Designing a minibinder against ribosomal protein uL11

A methionine near the start of a short helix marks this site on the large ribosomal subunit protein uL11 of Opitutus terrae. Beside it lie loops rich in alanine, proline and glycine. All structures and effects on binding here come from computation, not measurement.

Target: MAKKIQGYIRLQLPAGAANPAPPVGPALGAQGVNIMAFCKDFNARTKDQNGMILPVVITVYTDKSFTFILKSPPASVLLKKAANIATGSGKPNQDRVGKVTKKQCAEIWKLKKADMNAKDEAAGIKTIAGTARQMGIEVVD

Starting binder, 71 residues: SRMMEEMLRAIEMQFYQAMRNGGREGLREMREMVREFMEENRDQFADFPDELERRMEEMFERFMEEADRRQ

Predicted structure:
Amino acid sequence: MAKKIQGYIRLQLPAGAANPAPPVGPALGAQGVNIMAFCKDFNARTKDQNGMILPVVITVYTDKSFTFILKSPPASVLLKKAANIATGSGKPNQDRVGKVTKKQCAEIWKLKKADMNAKDEAAGIKTIAGTARQMGIEVVD
Amino acid sequence: SRMMEEMLRAIEMQFYQAMRNGGREGLREMREMVREFMEENRDQFADFPDELERRMEEMFERFMEEADRRQ
């Protein structure tokens, strides 16, 4: 007999740093979910992604058990962060158009595909680079 | 601090549920989960780790006494 879903909880949480404070405690507590179990599991799954804010969708079941899935940050968020880092490290003036390298595009593609078998890195770089250009970010190298 | 108070409120809810579902045994299990979490994440709480732990342990003892009264 399949478990019945009580509800869904959608949060944005810092990788490796979930704790019982808001928004986690109130959201999960209202559904009767074991807050400590969630924080432990989320932090364990995400400790290699320190510094990122990750979307999570938590499925809560009527027996108070839960599952959750982690979503990759949107490519736009990752590109904006990469472009800000490159701009800040290389220039005293912060009002220039942001830049990313093909290597950074490859890293972003790998992050978004971390749980999947990659078909073709070159195609992945082109896709990420196309997104960057649509945002007004220059792709170099 | 506000963050510590909010964490303690959530922990209190967890202890209450643990007591209702499993009495003294449930409370011990939850205390160990909280202890493990605090140890694994100690650098997150650098501003108040000893106070957080102390207040959690006082809370646990209060719930253990309540569990005894309910039998």

At the outset, the binder's first helix lies against target Pro20 to Pro22, Gly29 and Val33 to Ile35. Its second helix covers the methionine, target Met36, and binder Glu36 forms a salt bridge with target Lys40. Each variant is built on the running best and compared with it, and every substitution is in the binder.

1. Q: What do A10G, Q14D and N21Q in helix 1 do together with M33E in helix 2? A: They are expected to enhance affinity, and this variant becomes the running best. Binder Gln14 hydrogen-bonded to the backbone of target Val33 and Ile35; Asp14 bonds to that of Ile35 and Met36. A carboxylate plausibly suits the free backbone NH groups at the start of a helix. Binder Glu33 trades methionine's packing for a hydrogen bond to target Asn34. Gly10 loosens its hold on target Pro20, where binder Ile11 now packs, and Gln21 just grazes target Lys64. The credit cannot be divided.

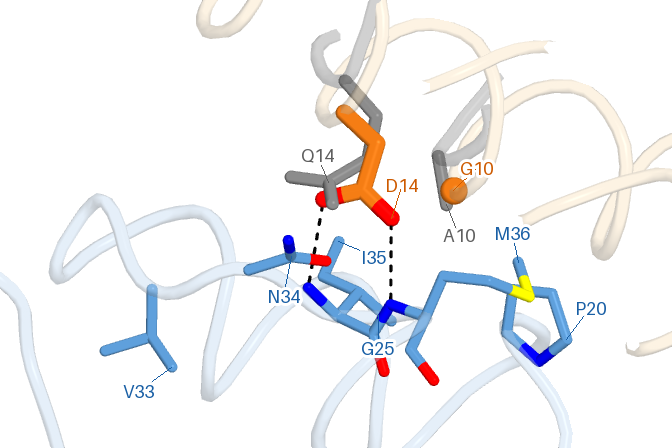
Q14D and A10G near target Pro20, Ile35 and Met36, with old side chains gray, new ones orange and target residues blue. Throughout, dashed lines are the polar contacts of just the one model drawn; some don't hold up in repeat predictions, and the text doesn't count them.

2. Q: How does the binder respond to E6S in helix 1 and E40V in helix 2? A: The pair is computed to be strongly unfavorable. Binder Glu6 lay against target Ala21 and Pro22, while Glu40 brushed target Lys40. Now the binder sits differently, with Ser6 bonded to the backbone of target Met135 and Val40 against target Gln12 and Ile53. These contacts accompany a departure from the original pose.

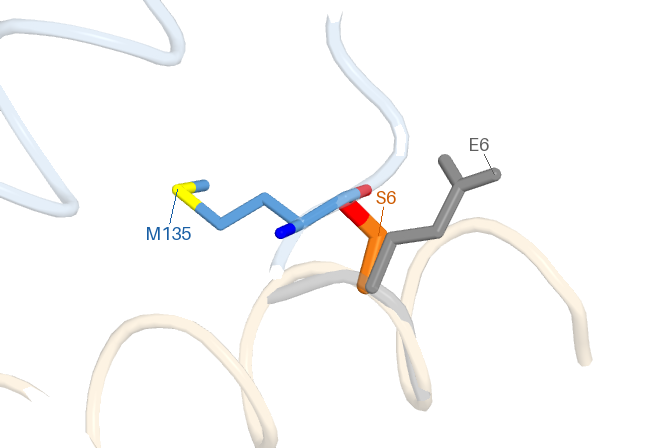
E6S with target Met135.

3. Q: What follows from Q17N in helix 1 and F45Y in helix 2? A: Affinity is expected to rise, and both are carried forward. Binder Gln17 only skimmed target Gly32; the shorter Asn17 packs there and hydrogen-bonds to the backbone of target Gly29. Binder Gln21 gains a bond to the Gly32 backbone, though some helix 1 packing is lost. Glycines leave their backbone accessible, which may suit these amides. Neither residue at binder position 45 makes steady contact, but an indirect contribution remains possible.

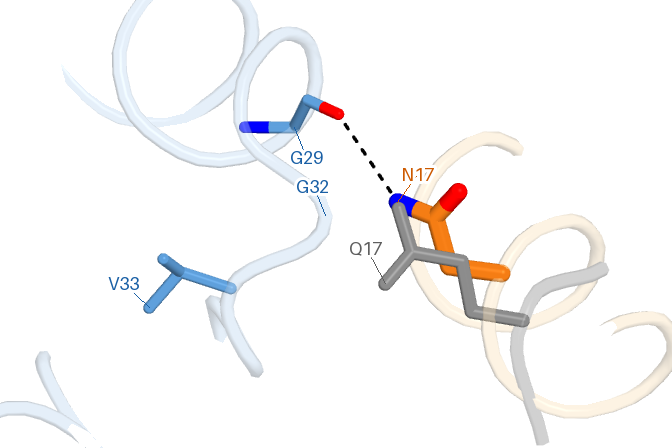
Q17N beside target Gly29, Gly32 and Val33.

4. Q: Suppose helix 1 takes E6K and I11F, and helix 2 takes F37Y and Q44K? A: A large reduction in affinity is predicted. No reliable pose emerges, so only the old contacts can guide us. Binder Phe37 nestled among target Asn19, Pro20, Met36, Cys39 and Lys40, where an added hydroxyl may not fit. Yet the residues against target Pro22, Pro20 and Ala17 change too.

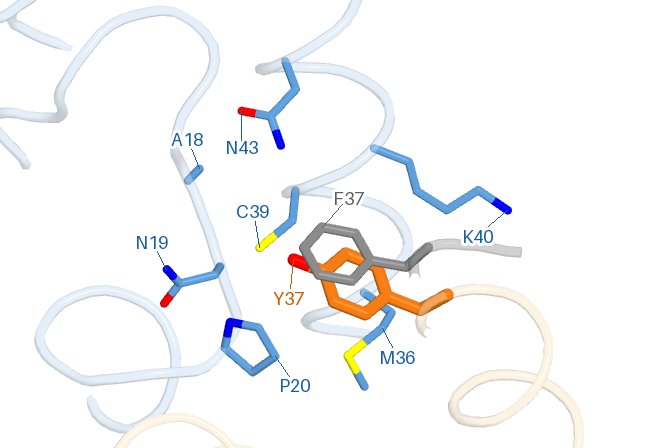
F37Y among target Asn19, Pro20, Met36 and Cys39.

5. Q: What about M13R and Q21R in helix 1, with V34I and Q44R in helix 2? A: Computed affinity is essentially unchanged, so the running best stays. Binder Arg13 keeps methionine's contact with target Pro26, Arg21 keeps the bond to target Gly32, and Ile34 still rests on target Met36. Binder Arg44 and Tyr45 gain hydrogen bonds to the target's Gly16 backbone and Asn19, respectively, but binder Asn17 loses its bond to Gly29. Gains and losses may cancel.

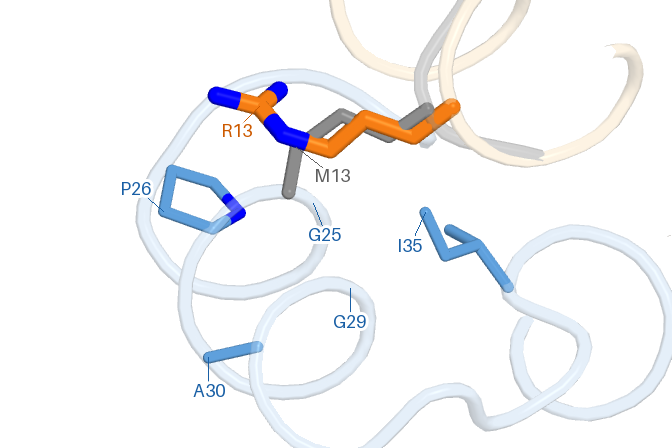
M13R near target Gly25, Pro26 and Ile35.

6. Q: Where do D14T and N17F in helix 1, plus F37W and E40G in helix 2, lead? A: This combination is computed to be highly unfavorable, and its placement is uncertain. Binder Asp14 and Asn17 both bonded to target backbone; threonine lacks the former's charge, and phenylalanine has no hydrogen-bonding side chain. Tryptophan may also crowd target Met36, while glycine could weaken the binder's helix.

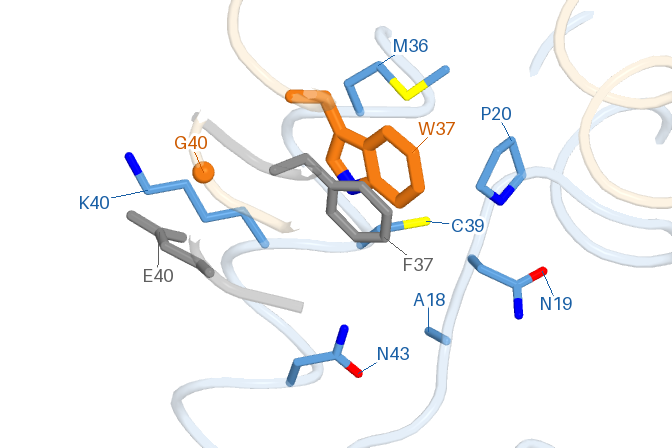
F37W and E40G near target Pro20, Met36 and Lys40.

7. Q: How do M7F, I11L and N17Q in helix 1 fare alongside Q44E in helix 2? A: They are expected to reduce affinity sharply. Binder Phe7 leaves methionine's place by target Asn19 for Pro20, Gly25 and Ile35, and Leu11 loses Pro20. Binder Gln17 bonds to target Asn34 instead of Gly29, and Glu44 leaves target Ala17. The bonds from binder Gln21 and Glu33 vanish as well, suggesting that the whole interface slips.

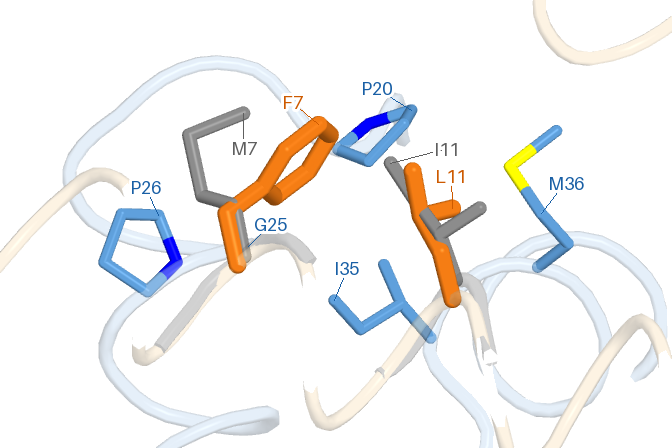
M7F and I11L near target Pro20, Gly25 and Ile35.

8. Q: What if helix 2 alone changes, through E33D, E36R, F37Y and E40Q? A: Predicted affinity falls steeply, and the binder finds no dependable position. Binder Glu36 paired with target Lys40, which arginine would probably repel. Aspartate also shortens the reach toward target Asn34, and the ring against target Met36 gains a hydroxyl, so several causes are plausible.

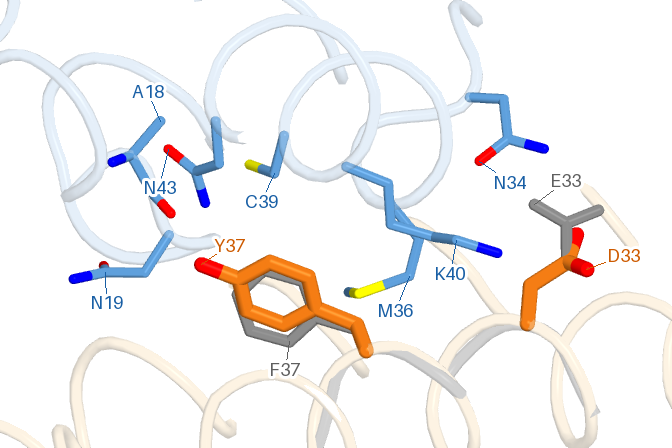
F37Y and E33D near target Asn34, Met36 and Lys40.

9. Q: What comes of M3L in helix 1, V34T and Q44R in helix 2, and E53M in helix 3? A: The set is computed to be favorable and becomes the running best. Binder Arg44 retains glutamine's packing on target Ala17 and donates a hydrogen bond to the Gly16 backbone, while binder Tyr45 bonds to target Asn19. Both bonds appeared in variant 5 without net benefit, but here binder Asn17 keeps its own. Thr34, like valine, rests on target Met36; Leu3 remains peripheral, and Met53 makes no steady contact. No single substitution can claim the gain.

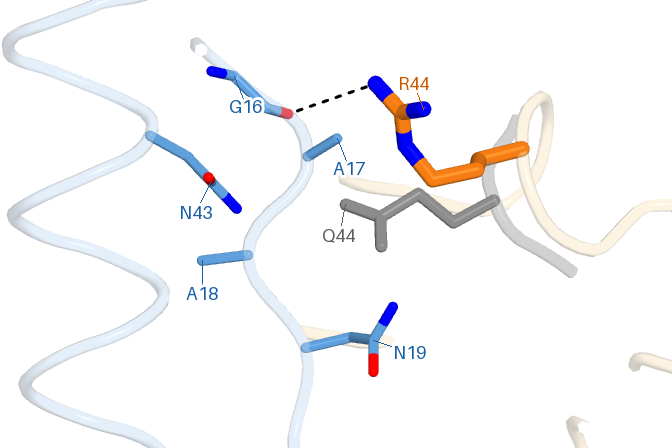
Q44R beside target Gly16, Ala17 and Asn19.

10. Q: What is the effect of M30E, E33M, E36H and Y45L, all in helix 2? A: The modelled effect is very unfavorable, with no trustworthy pose. The replaced binder residues Glu33, Glu36 and Tyr45 made polar links to target Asn34, Lys40 and Asn19, and losing these together is a likely cause. Binder position 30 only brushed target Asn34 and Met36.

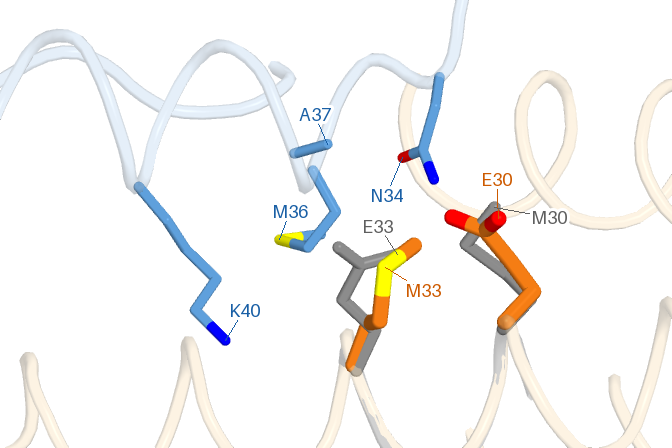
E33M and M30E near target Asn34, Met36 and Ala37.

11. Q: What happens with L3K in helix 1 and E33D in helix 2? A: Affinity is expected to decline. Binder Glu33 bonded to target Asn34 and lay against Met36 and Ala37, whereas Asp33 makes only glancing contact. The charge is the same, so length seems to matter. However, Lys3 also loses leucine's faint contacts, and binder Tyr45 loses its bond to target Asn19.

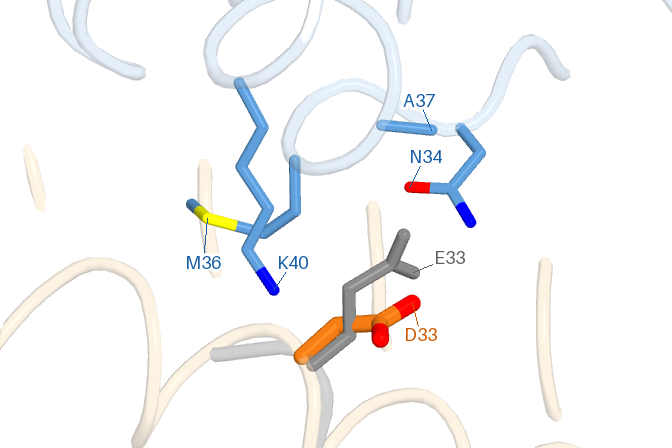
E33D near target Asn34, Met36 and Lys40.

12. Q: And T34L with R44E, both in helix 2? A: These are expected to reduce affinity greatly, and no clear pose results. Glutamate cannot donate the hydrogen bond that binder Arg44 gave to the backbone of target Gly16. Leucine may also fit target Met36 less well than the beta-branched threonine, valine and isoleucine.

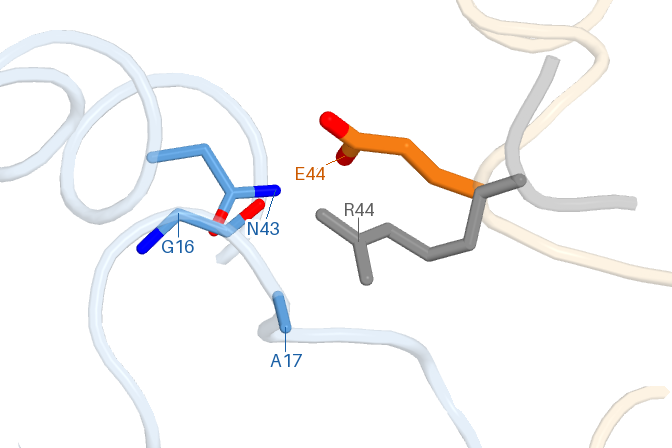
R44E near target Gly16 and Ala17.

13. Q: What do M7H, D14F and N17T in helix 1 bring, with E40Q in helix 2? A: The computed result is strongly unfavorable, leaving the pose unresolved. Phenylalanine cannot reproduce binder Asp14's bonds to the backbone of target Ile35 and Met36. Threonine may fall short of target Gly29, and histidine replaces a flexible methionine against target Pro20.

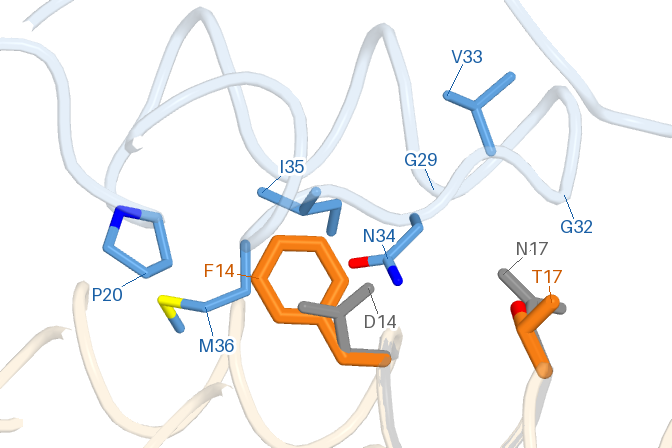
D14F and N17T near target Gly29, Ile35 and Met36.

14. Q: How do L3R and N17S in helix 1 combine with F37Y and Y45M in helix 2? A: A large loss of affinity is predicted, without a credible pose. Serine may not reach target Gly29, and methionine lacks the hydroxyl that met target Asn19. Every variant that alters binder Phe37 fares badly, though each carries other substitutions.

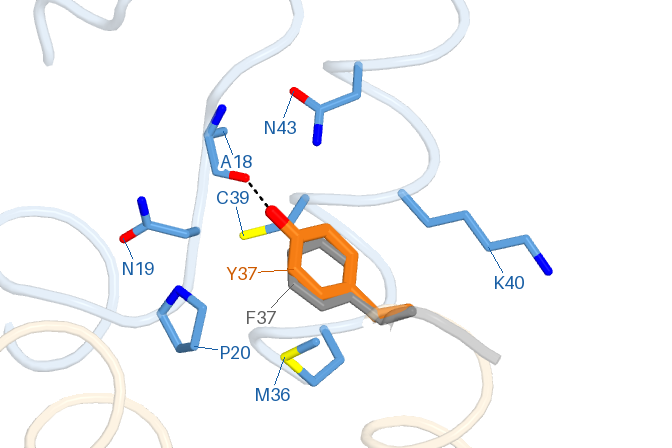
F37Y near target Pro20, Met36 and Cys39.

15. Q: What do E12R in helix 1 and D43E in helix 2 do? A: They are computed to be about neutral, and are not kept. Neither binder position touches the target steadily before or after, which may explain why even a charge reversal is tolerated.

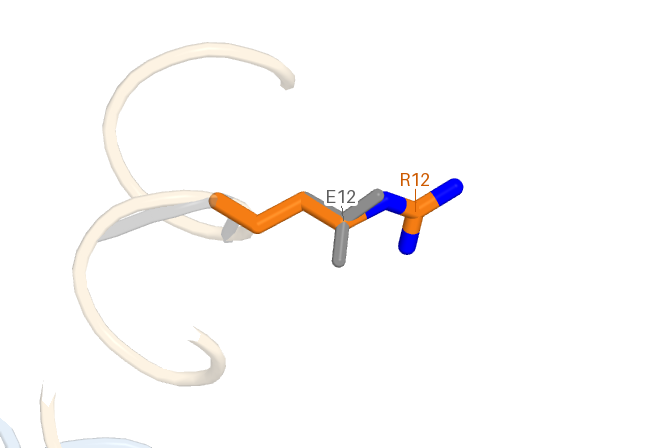
E12R, with no target residue near enough to draw.

16. Q: What results from N17F in helix 1, with E33K, T34V and R44M in helix 2? A: Affinity is expected to drop markedly, and the binder cannot be placed with confidence. The side chains that bonded to target Gly29, Asn34 and Gly16 are all replaced. Valine at binder position 34 served in earlier running bests, making it the least likely culprit.

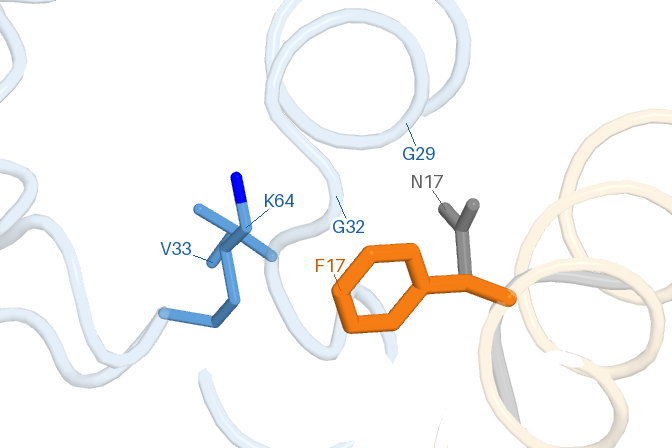
N17F near target Gly29, Gly32 and Val33.

The overall best is variant 9, which also carries the substitutions of variants 1 and 3. Its modelled interface is confident, and its predicted affinity is far above that of the start.

Final binder: SRLMEEMLRGIEMDFYNAMRQGGREGLREMREETREFMEENRDRYADFPDELMRRMEEMFERFMEEADRRQ

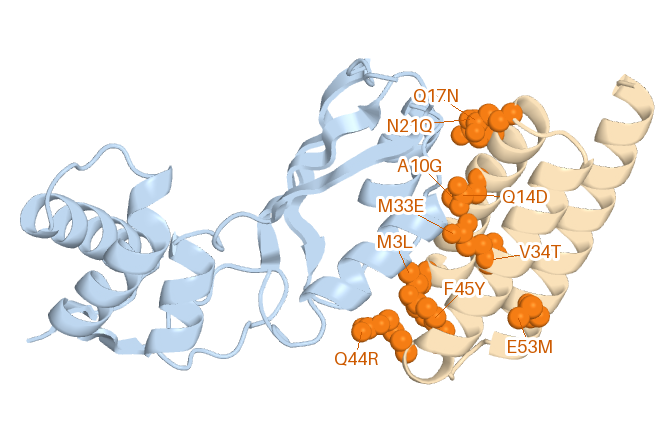
The whole final complex, with the target pale blue, the binder pale orange and side chains that differ from the start as orange spheres.

What does this target want? The predictions favor a nonpolar center ringed by hydrogen bonds, many to exposed target backbone. At the center, binder Phe37 lies between target Pro20 and Met36, supported by Met7 and Ile11 on Pro20 and a beta-branched residue at position 34 on Met36. Binder Glu6 and Met13 cover target Pro22 and Pro26.

Around this center, the predictions favor binder Asp14 for the backbone of target Ile35 and Met36, and the amides Asn17 and Gln21 for that of Gly29 and Gly32. On helix 2 they favor Glu33 for target Asn34, Glu36 for Lys40, Arg44 for the Gly16 backbone and Tyr45 for Asn19.

They disfavor larger rings at binder position 37, aromatics at 14 or 17, a shortened acid at 33, a positive charge at 36 and a negative one at 44. Because the substitutions always come in groups, each of these preferences remains an inference.